# Designing a nanobody against a Sphingorhabdus peptidoglycan endopeptidase

The target is a peptidoglycan endopeptidase from Sphingorhabdus, possibly a single domain of it: MTADLIAFRANAQLNTPFRFRGRTPGVALDCVGLVLTALGPIAETTVDCPSYSLRGDFRSVILSCFGKLPFLLLHEGETGCDGDIILAAAGPSQLHLMVAANSGWVHAHAGLGRVVFTPIWPGWPIIHRWRFIGD

The starting nanobody, numbered sequentially along its chain: EVQLVESGGGLVQPGGSLRLSCAASDYTGDFDIMGWYRQAPGKGREFVAAIISDGTANYADSVKGRFTISRDNSKNTVYLQMNSLRAEDTAVYYCAAESKSNRDYVYWGQGTQVTVSS

The two are predicted to dock like this:
């Protein structure tokens, strides 16, 4: 149910314009904004990371915030499912968040200027993968 | 309880048009996100289009430019105008909606068959 909700909300944002620090569903999102939108009420009541986690090397802050939520941290090699949240290293000091949906990845793509669906993993090292296990 | 009921499916020739409708029964609240998904035989459910309460619409790349989603908030109804239909659009089309008051739940319709065939 909730994994379906996460994927449902992410899909609803396809083609939303990209904006750095964008947090407005349907209007402008960055990669953090997309994930917060997909989490919906889960993020609204619990997570206070968005304004702090957008700058520099904020990996530990993201991990701490997700550690407060009912997510299972997946090990390398485990089978993925729709609704999973992925943190990847898209480049030197560049972190990127994505949502698993439709047997692929929905994410806010700065280069393409919008939220896109990527059917094939782009080859970035995965730092963490989380699965929502709460209800 | 709330049920979403799709209508407007059917058989159409390639290049033809159909208009799908989805109305909520026995619901007086507001929906935040309304949308359409489809599922072809042997495939997973695929996102088609979504529209939020302010009228902003988003589409899958496969239907952009051919399909138009719209909604009538006074009737809690969402529509999908499908133009320039192709064989690959053949699927069961499902309506989905997220309530503003119960955001822990997505309501799904039972589906309506769209078949594009000569």
């Amino acid at each position: 149910m909730t994994a379906d909700l996460i994927a449902f909300r992410a899909n609803a944002q396809l083609n939303t314009p990209f904006r750095f620090r964008g947090r407005t569903p349907g209007v402008a999102l960055d990669c953090v904004g997309l994930v917060l939108t997909a989490l919906g009420p889960i993020a609204e009541t619990t997570v206070d990371c968005p304004s702090y986690s957008l700058r520099g090397d904020f990996r530990s802050v993201i991990l701490s915030c997700f550690g407060k939520l009912p997510f299972l941290l997946l090990h390398e090699g485990e089978t993925g499912c729709d609704g999973d949240i992925i943190l990847a290293a898209a480049g030197p000091s560049q972190l990127h968040l994505m949502v698993a949906a439709n047997s692929g990845w929905v994410h806010a793509h700065a280069g393409l200027g919008r939220v896109v669906f990527t059917p094939i993993w782009p080859g970035w090292p995965i730092i963490h993968r989380w699965r929502f296990i709460g209800d | 309880e709330v049920q979403l009921v799709e209508s407007g499916g059917g058989l159409v020739q390639p290049g033809g048009s159909l208009r799908l409708s989805c109305a909520a029964s026995d619901y007086t609240g507001d929906f935040d996100i309304m949308g359409w998904y489809r599922q072809a035989p042997g495939k997973g459910r695929e996102f088609v289009a979504a529209i939020i309460s302010d009228g902003t619409a988003n589409y899958a790349d496969s239907v952009k430019g051919r399909f138009t989603i719209s909604r009538d908030n006074s009737k809690n109804t969402v529509y999908l105008q499908m133009n320039s239909l192709r064989a690959e659009d053949t699927a069961v089309y499902y309506c989905a909606a997220e309530s503003k008051s119960n955001r822990d739940y997505v309501y799904w319709g039972q589906g309506t068959q769209v078949t594009v065939s000569s």

Every structure and binding outcome here is a computer prediction, not a laboratory measurement.

## The nanobody's three loops

The first design puts isoleucine in place of Ala50 and serine in place of Tyr59, both in CDR2, and tyrosine in place of Asp104 in CDR3. The starting nanobody cannot be placed reliably on the target, so these residues have no known partners. The combination scores below the start. Its position is also uncertain, leaving no contacts to explain why.

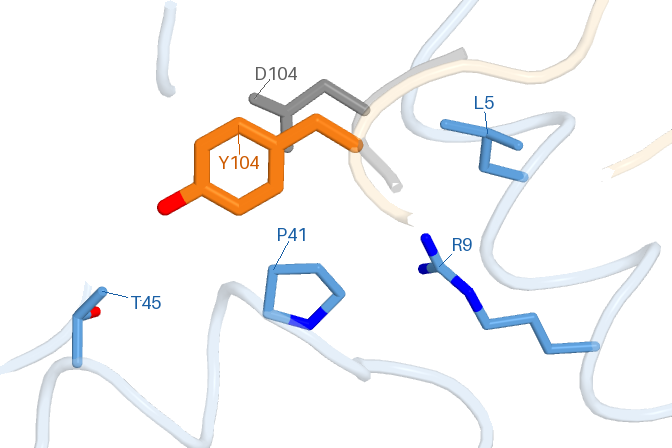
Tyrosine in place of Asp104, with the old side chain in gray, the new one in orange and target residues Leu5, Arg9, Pro41 and Thr45 in blue. Dashes in these pictures mark polar contacts in a single prediction; the discussion ignores those that don't recur across predictions.

Again from the start, the next design has valine in place of Ile33 in CDR1, with aspartate in place of Glu98 and arginine in place of Val106 in CDR3. None has established contacts. Computed binding goes down, and the complex remains too uncertain to interpret.

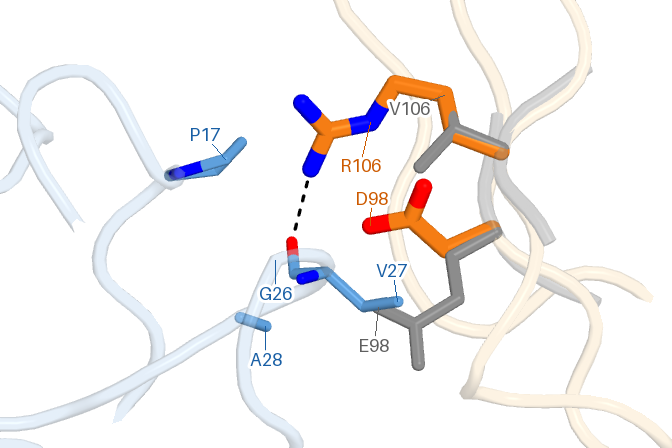
Arginine in place of Val106 and aspartate in place of Glu98, with the old binder laid onto the new pose near target Pro17, Gly26, Val27 and Ala28.

Now comes a single CDR2 change, leucine in place of Ile52, whose partners are likewise unknown. It is favored by the calculation and becomes the running best. The nanobody settles into a defined position, with Leu52 brushing the target's Ala12, Gln13, Pro25 and Gly26. These side chains are isomers, so shape is the likely reason: leucine branches farther from the backbone and may fit this spot more easily.

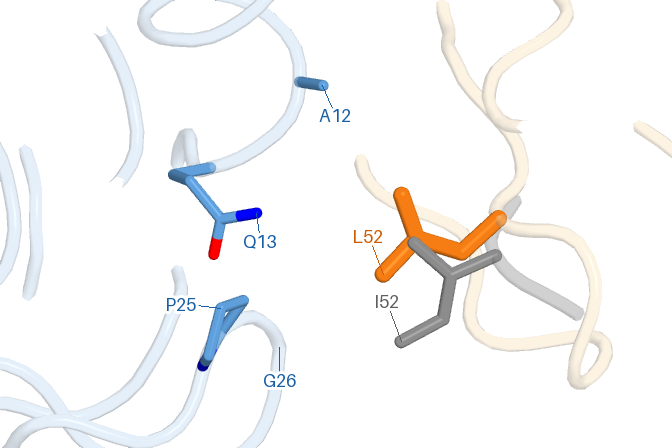
Leucine in place of Ile52, with target Ala12, Gln13, Pro25 and Gly26.

## The target's first helix and nearby loops

Building on Leu52, a design puts leucine in place of both Ile33 and Tyr105. Ile33 rests against the target's Phe8, Arg9 and Ala12, while Tyr105 lies on its Met1. The pair scores far below the running best, and the binding arrangement becomes uncertain. Isoleucine's shape may matter against this helix, though either change could be responsible.

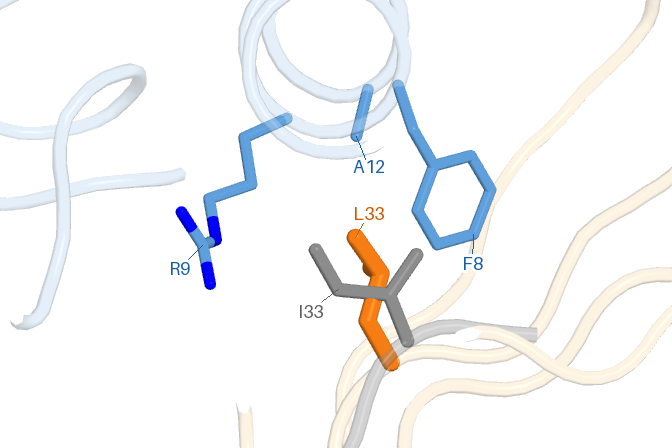
Leucine in place of Ile33, with target Phe8, Arg9 and Ala12.

Next are glutamine in place of Asn58 and tyrosine in place of Asp104. In CDR2, Asn58 hydrogen-bonds to the backbone of target Ala12 and sits against Leu14. Asp104 only grazes target Met1 and Leu5. Computed binding drops sharply, with no dependable placement. Glutamine's extra carbon could push its amide out of register with the backbone, but the bulky tyrosine is also a suspect.

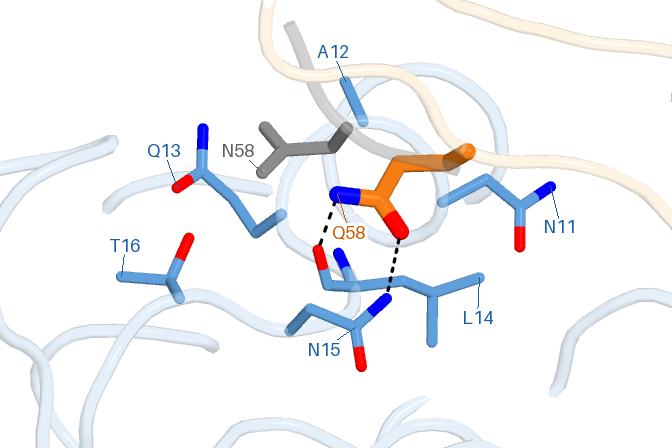
Glutamine in place of Asn58, with the target stretch from Asn11 to Thr16.

Another design has isoleucine in place of Leu52 and alanine in place of Val106. Leu52 lightly meets the target around Ala12 and Pro25, and Val106 nestles against its Leu5 and Phe8. The calculation strongly disfavors the pair, and the defined arrangement disappears. This undoes the earlier gain at 52, and alanine probably covers less of the hydrophobic patch too.

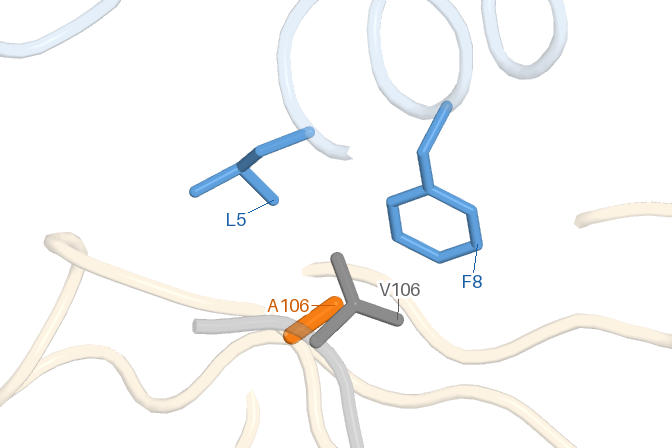
Alanine in place of Val106, with target Leu5 and Phe8.

Lysine in place of Leu52 comes with phenylalanine in place of Tyr59 and leucine in place of Tyr105. Besides the contacts of Leu52, this involves Tyr59's backbone hydrogen bond to target Asn15 and Tyr105's contact with Met1. The design is computed to be very unfavorable and has no clear position. Lysine would bring a charge among uncharged target residues, one plausible cause of several.

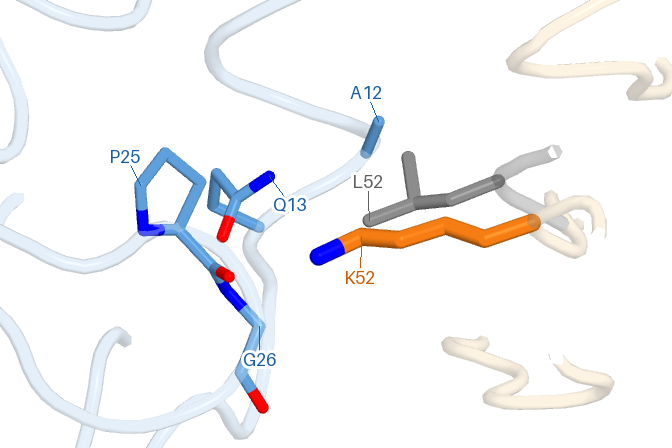
Lysine in place of Leu52, with target Ala12, Gln13, Pro25 and Gly26.

The following design puts alanine in place of both Asp32, a CDR1 residue without a steady partner, and Tyr105, which leans on target Met1. Computed binding is essentially unchanged, and the running best stays. Ala32 has no lasting contact either, and Ala105 just reaches target Leu5. The aromatic contact with Met1 appears dispensable.

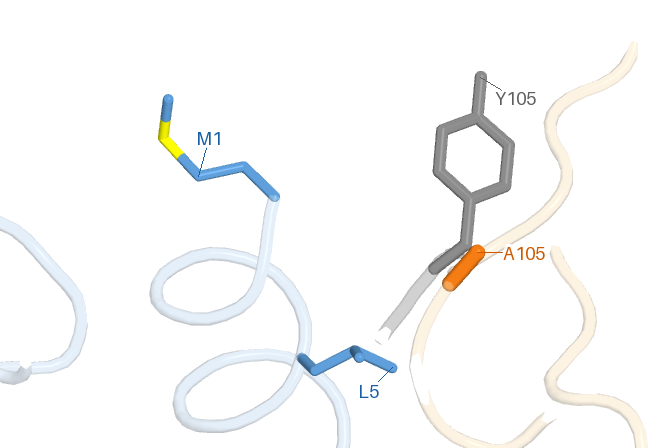
Alanine in place of Tyr105, with target Met1 and Leu5.

Isoleucine in place of Ala50 is now tested alone. The alanine sits directly against the target's Ala12. The design scores below the running best and can no longer be placed with confidence. Two alanines allow a close approach, which a larger, branched side chain probably obstructs.

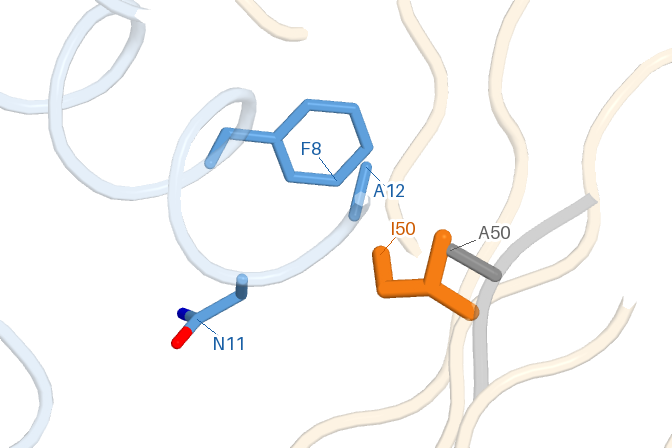
Isoleucine in place of Ala50, with target Phe8, Asn11 and Ala12.

Another lone change is tryptophan in place of Ile33, the residue lying across target Phe8, Arg9 and Ala12. Computed binding falls steeply, and the complex loses its definition. The large ring system likely does not fit. Valine and leucine here also appeared in disfavored designs, suggesting a need for isoleucine's particular shape, although neither was tested alone.

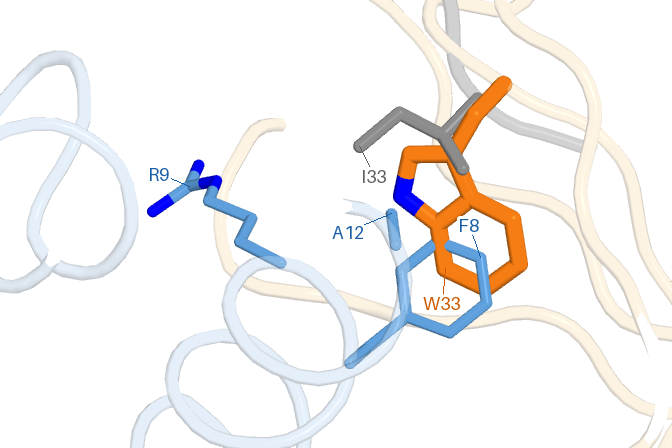
Tryptophan in place of Ile33, with the variant laid onto the earlier pose beside target Phe8, Arg9 and Ala12.

## CDR3 and the target's N-terminal end

Two neighbors change together: lysine in place of Tyr105 and leucine in place of Val106. The tyrosine contacts target Met1, and the valine contacts Leu5 and Phe8. The calculation strongly favors this design, and both changes enter the running best. Lys105 only skims target Leu5, while Leu106 keeps valine's partners and extends to Asp4. Fuller hydrophobic coverage of the helix is a plausible reason, but the two contributions are not separated.

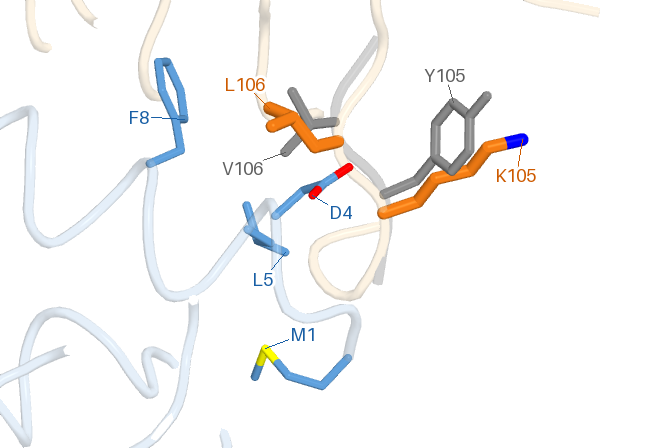
Leucine in place of Val106 and lysine in place of Tyr105, with target Met1, Asp4, Leu5 and Phe8.

On that background comes serine in place of Asp104, which makes glancing contact with target Met1, Thr2 and Leu5. It scores about level with the running best and is not kept. Ser104 forms a backbone hydrogen bond to target Thr2, and the nanobody's Trp108 gains one to Asp4. New hydrogen bonds need not add up to a gain, perhaps because they replace similar bonds to water.

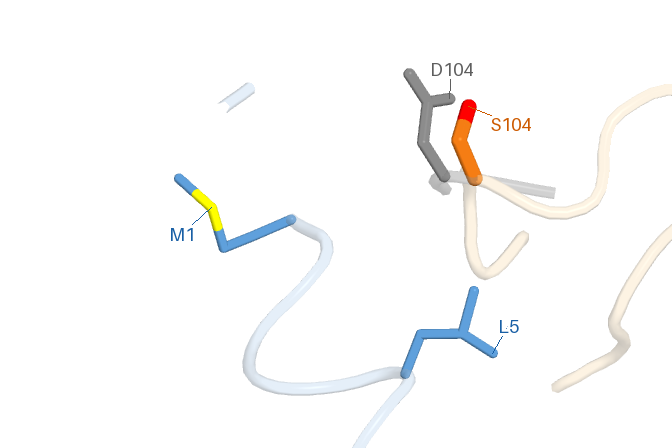
Serine in place of Asp104, with target Met1 and Leu5.

Then threonine in place of Ala57 accompanies tyrosine in place of Lys105. Ala57, in CDR2, has no consistent partner, and Lys105 is in slight contact with target Leu5. Computed binding goes down. Thr57 stays clear of the target, and Tyr105 recovers its contact with Met1. The contacts do not explain the loss: lysine may contribute something indirect, or threonine may disturb its loop.

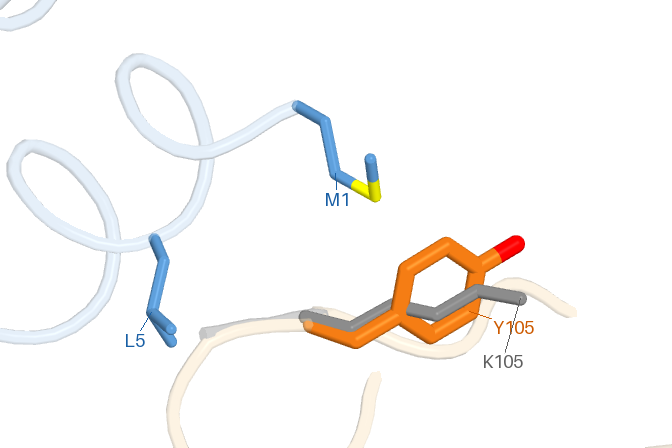
Tyrosine in place of Lys105, with target Met1 and Leu5.

## Contacts across the binding face

The next design has tyrosine in place of Asn58, threonine in place of Tyr59 and tyrosine in place of Leu106. Asn58 and Tyr59 hydrogen-bond to target Ala12 and Asn15, respectively, and Leu106 covers Asp4, Leu5 and Phe8. It scores far below the running best, with no trustworthy arrangement. Aromatic rings may crowd either 58 or 106, and tyrosine is unlikely to reproduce asparagine's short hydrogen-bonding reach.

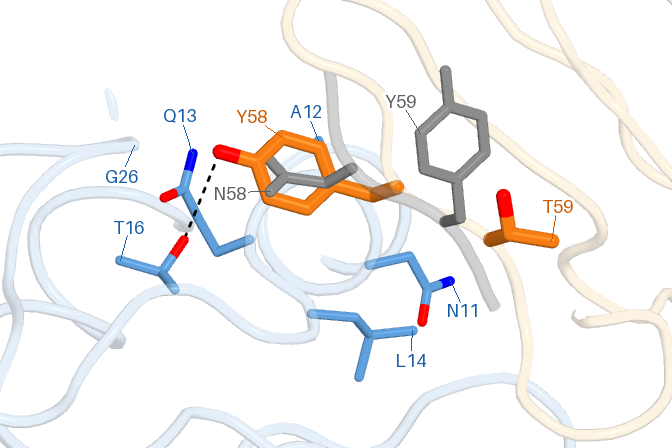
Tyrosine in place of Asn58 and threonine in place of Tyr59, with target Asn11, Ala12, Gln13, Leu14, Thr16 and Gly26.

Asparagine in place of Asp104 removes a charge from a residue loosely touching target Met1, Thr2 and Leu5. Computed binding holds steady, so aspartate stays. Asn104 still grazes Thr2 and Leu5. Together with the serine result, this suggests that a small polar residue suffices here, charged or not.

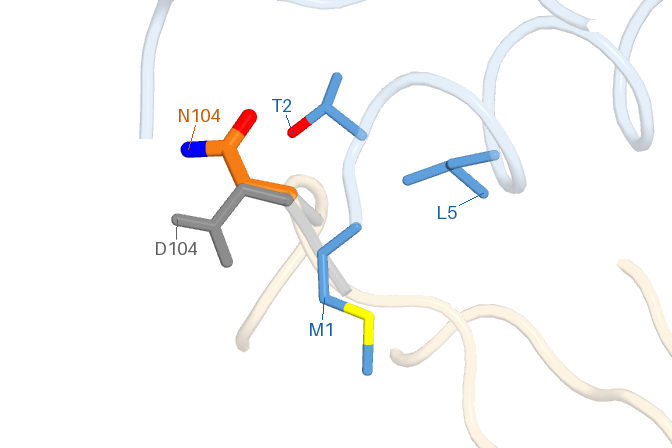
Asparagine in place of Asp104, with target Met1, Thr2 and Leu5.

Another combination is leucine in place of Ile33, tryptophan in place of Asn58 and asparagine in place of Arg103. The first two residues both contact target Ala12. Arg103, in CDR3, lies against target Pro41 and makes a backbone hydrogen bond to Arg9, despite their like charges. The design is strongly disfavored by the calculation, and its placement is unresolved. All three changes disturb existing contacts, so none can be singled out.

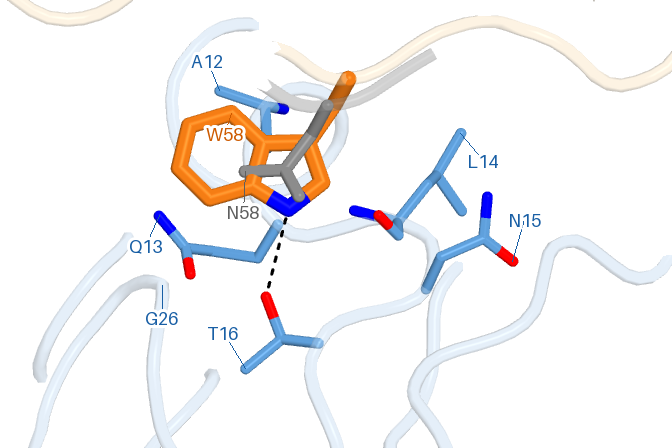
Tryptophan in place of Asn58, with target Ala12 through Thr16 and Gly26.

Arginine in place of Leu106 alters only the residue covering target Asp4, Leu5 and Phe8. Computed binding plunges, and no stable arrangement emerges. Although Asp4 offers an opposite charge, the patch seems to need a medium-sized aliphatic side chain. That reading also fits the disfavored combinations containing alanine or tyrosine here.

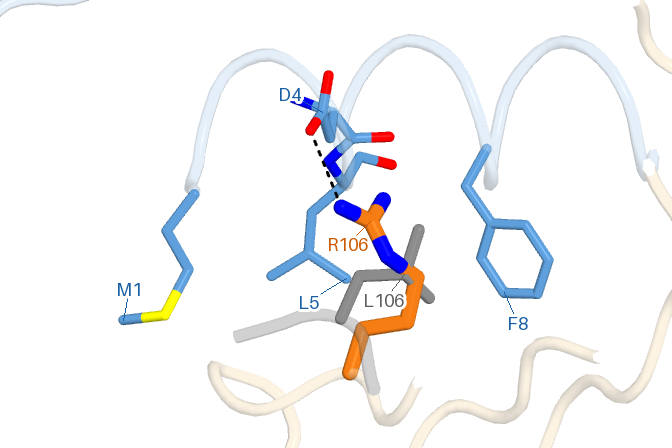
Arginine in place of Leu106, with target Met1, Asp4, Leu5 and Phe8.

One change in each loop follows: arginine in place of Met34, isoleucine in place of Thr56 and glutamate in place of Ser101. Met34 brushes target Phe8, Thr56 rests on Gly26, and Ser101 has no regular partner. The design scores above the running best, and all three are kept. Arg34 and Ile56 retain those same partners, and Glu101 finds none. Isoleucine may cover the target's glycine better, but the contacts do not reveal which change helps.

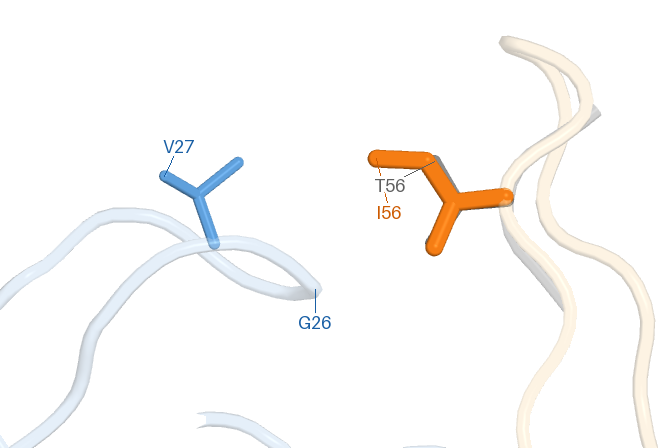
Isoleucine in place of Thr56, with target Gly26 and Val27.

## What this target wants from a binder

That last design is the best overall, scoring far above the start with a confidently predicted interface. It carries the new residues Arg34, Leu52, Ile56, Glu101, Lys105 and Leu106.

Its sequence is: EVQLVESGGGLVQPGGSLRLSCAASDYTGDFDIRGWYRQAPGKGREFVAAILSDGIANYADSVKGRFTISRDNSKNTVYLQMNSLRAEDTAVYYCAAESKENRDKLYWGQGTQVTVSS

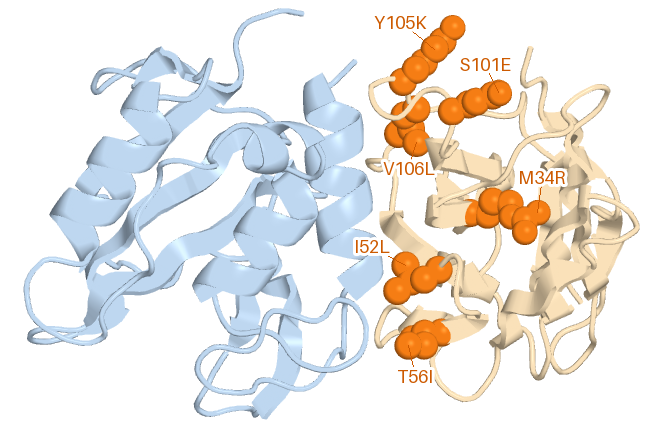
The final complex, with the target in pale blue, the nanobody in pale orange and side chains that differ from the start as orange spheres.

The predictions favor close hydrophobic coverage of the target's first helix, especially Leu5, Phe8 and Ala12. On the nanobody, that means isoleucine at 33, leucine at 106 and a small alanine at 50, supported by Ala96 and the framework aromatics Tyr37 and Phe47. Toward the target loop around Gly26, they favor leucine over isoleucine at 52 and accommodate isoleucine at 56.

Polar contacts surround this core. The nanobody's Asn58 hydrogen-bonds to the backbone of target Ala12, its Tyr59 backbone to Asn15, and its Tyr37 to Asn11. Modelled salt bridges join the nanobody's Glu98 to target Arg9, Arg103 to Glu44, and Asp61 to Arg114, though none was tested in isolation.

The calculations argue against extra bulk at nanobody positions 33 and 50, and against arginine at 106. Every design replacing Asn58 also scores much lower, always with other changes present. There is more freedom at 104, where small polar residues score alike, and at 105, where the best design has lysine and no aromatic ring appears necessary.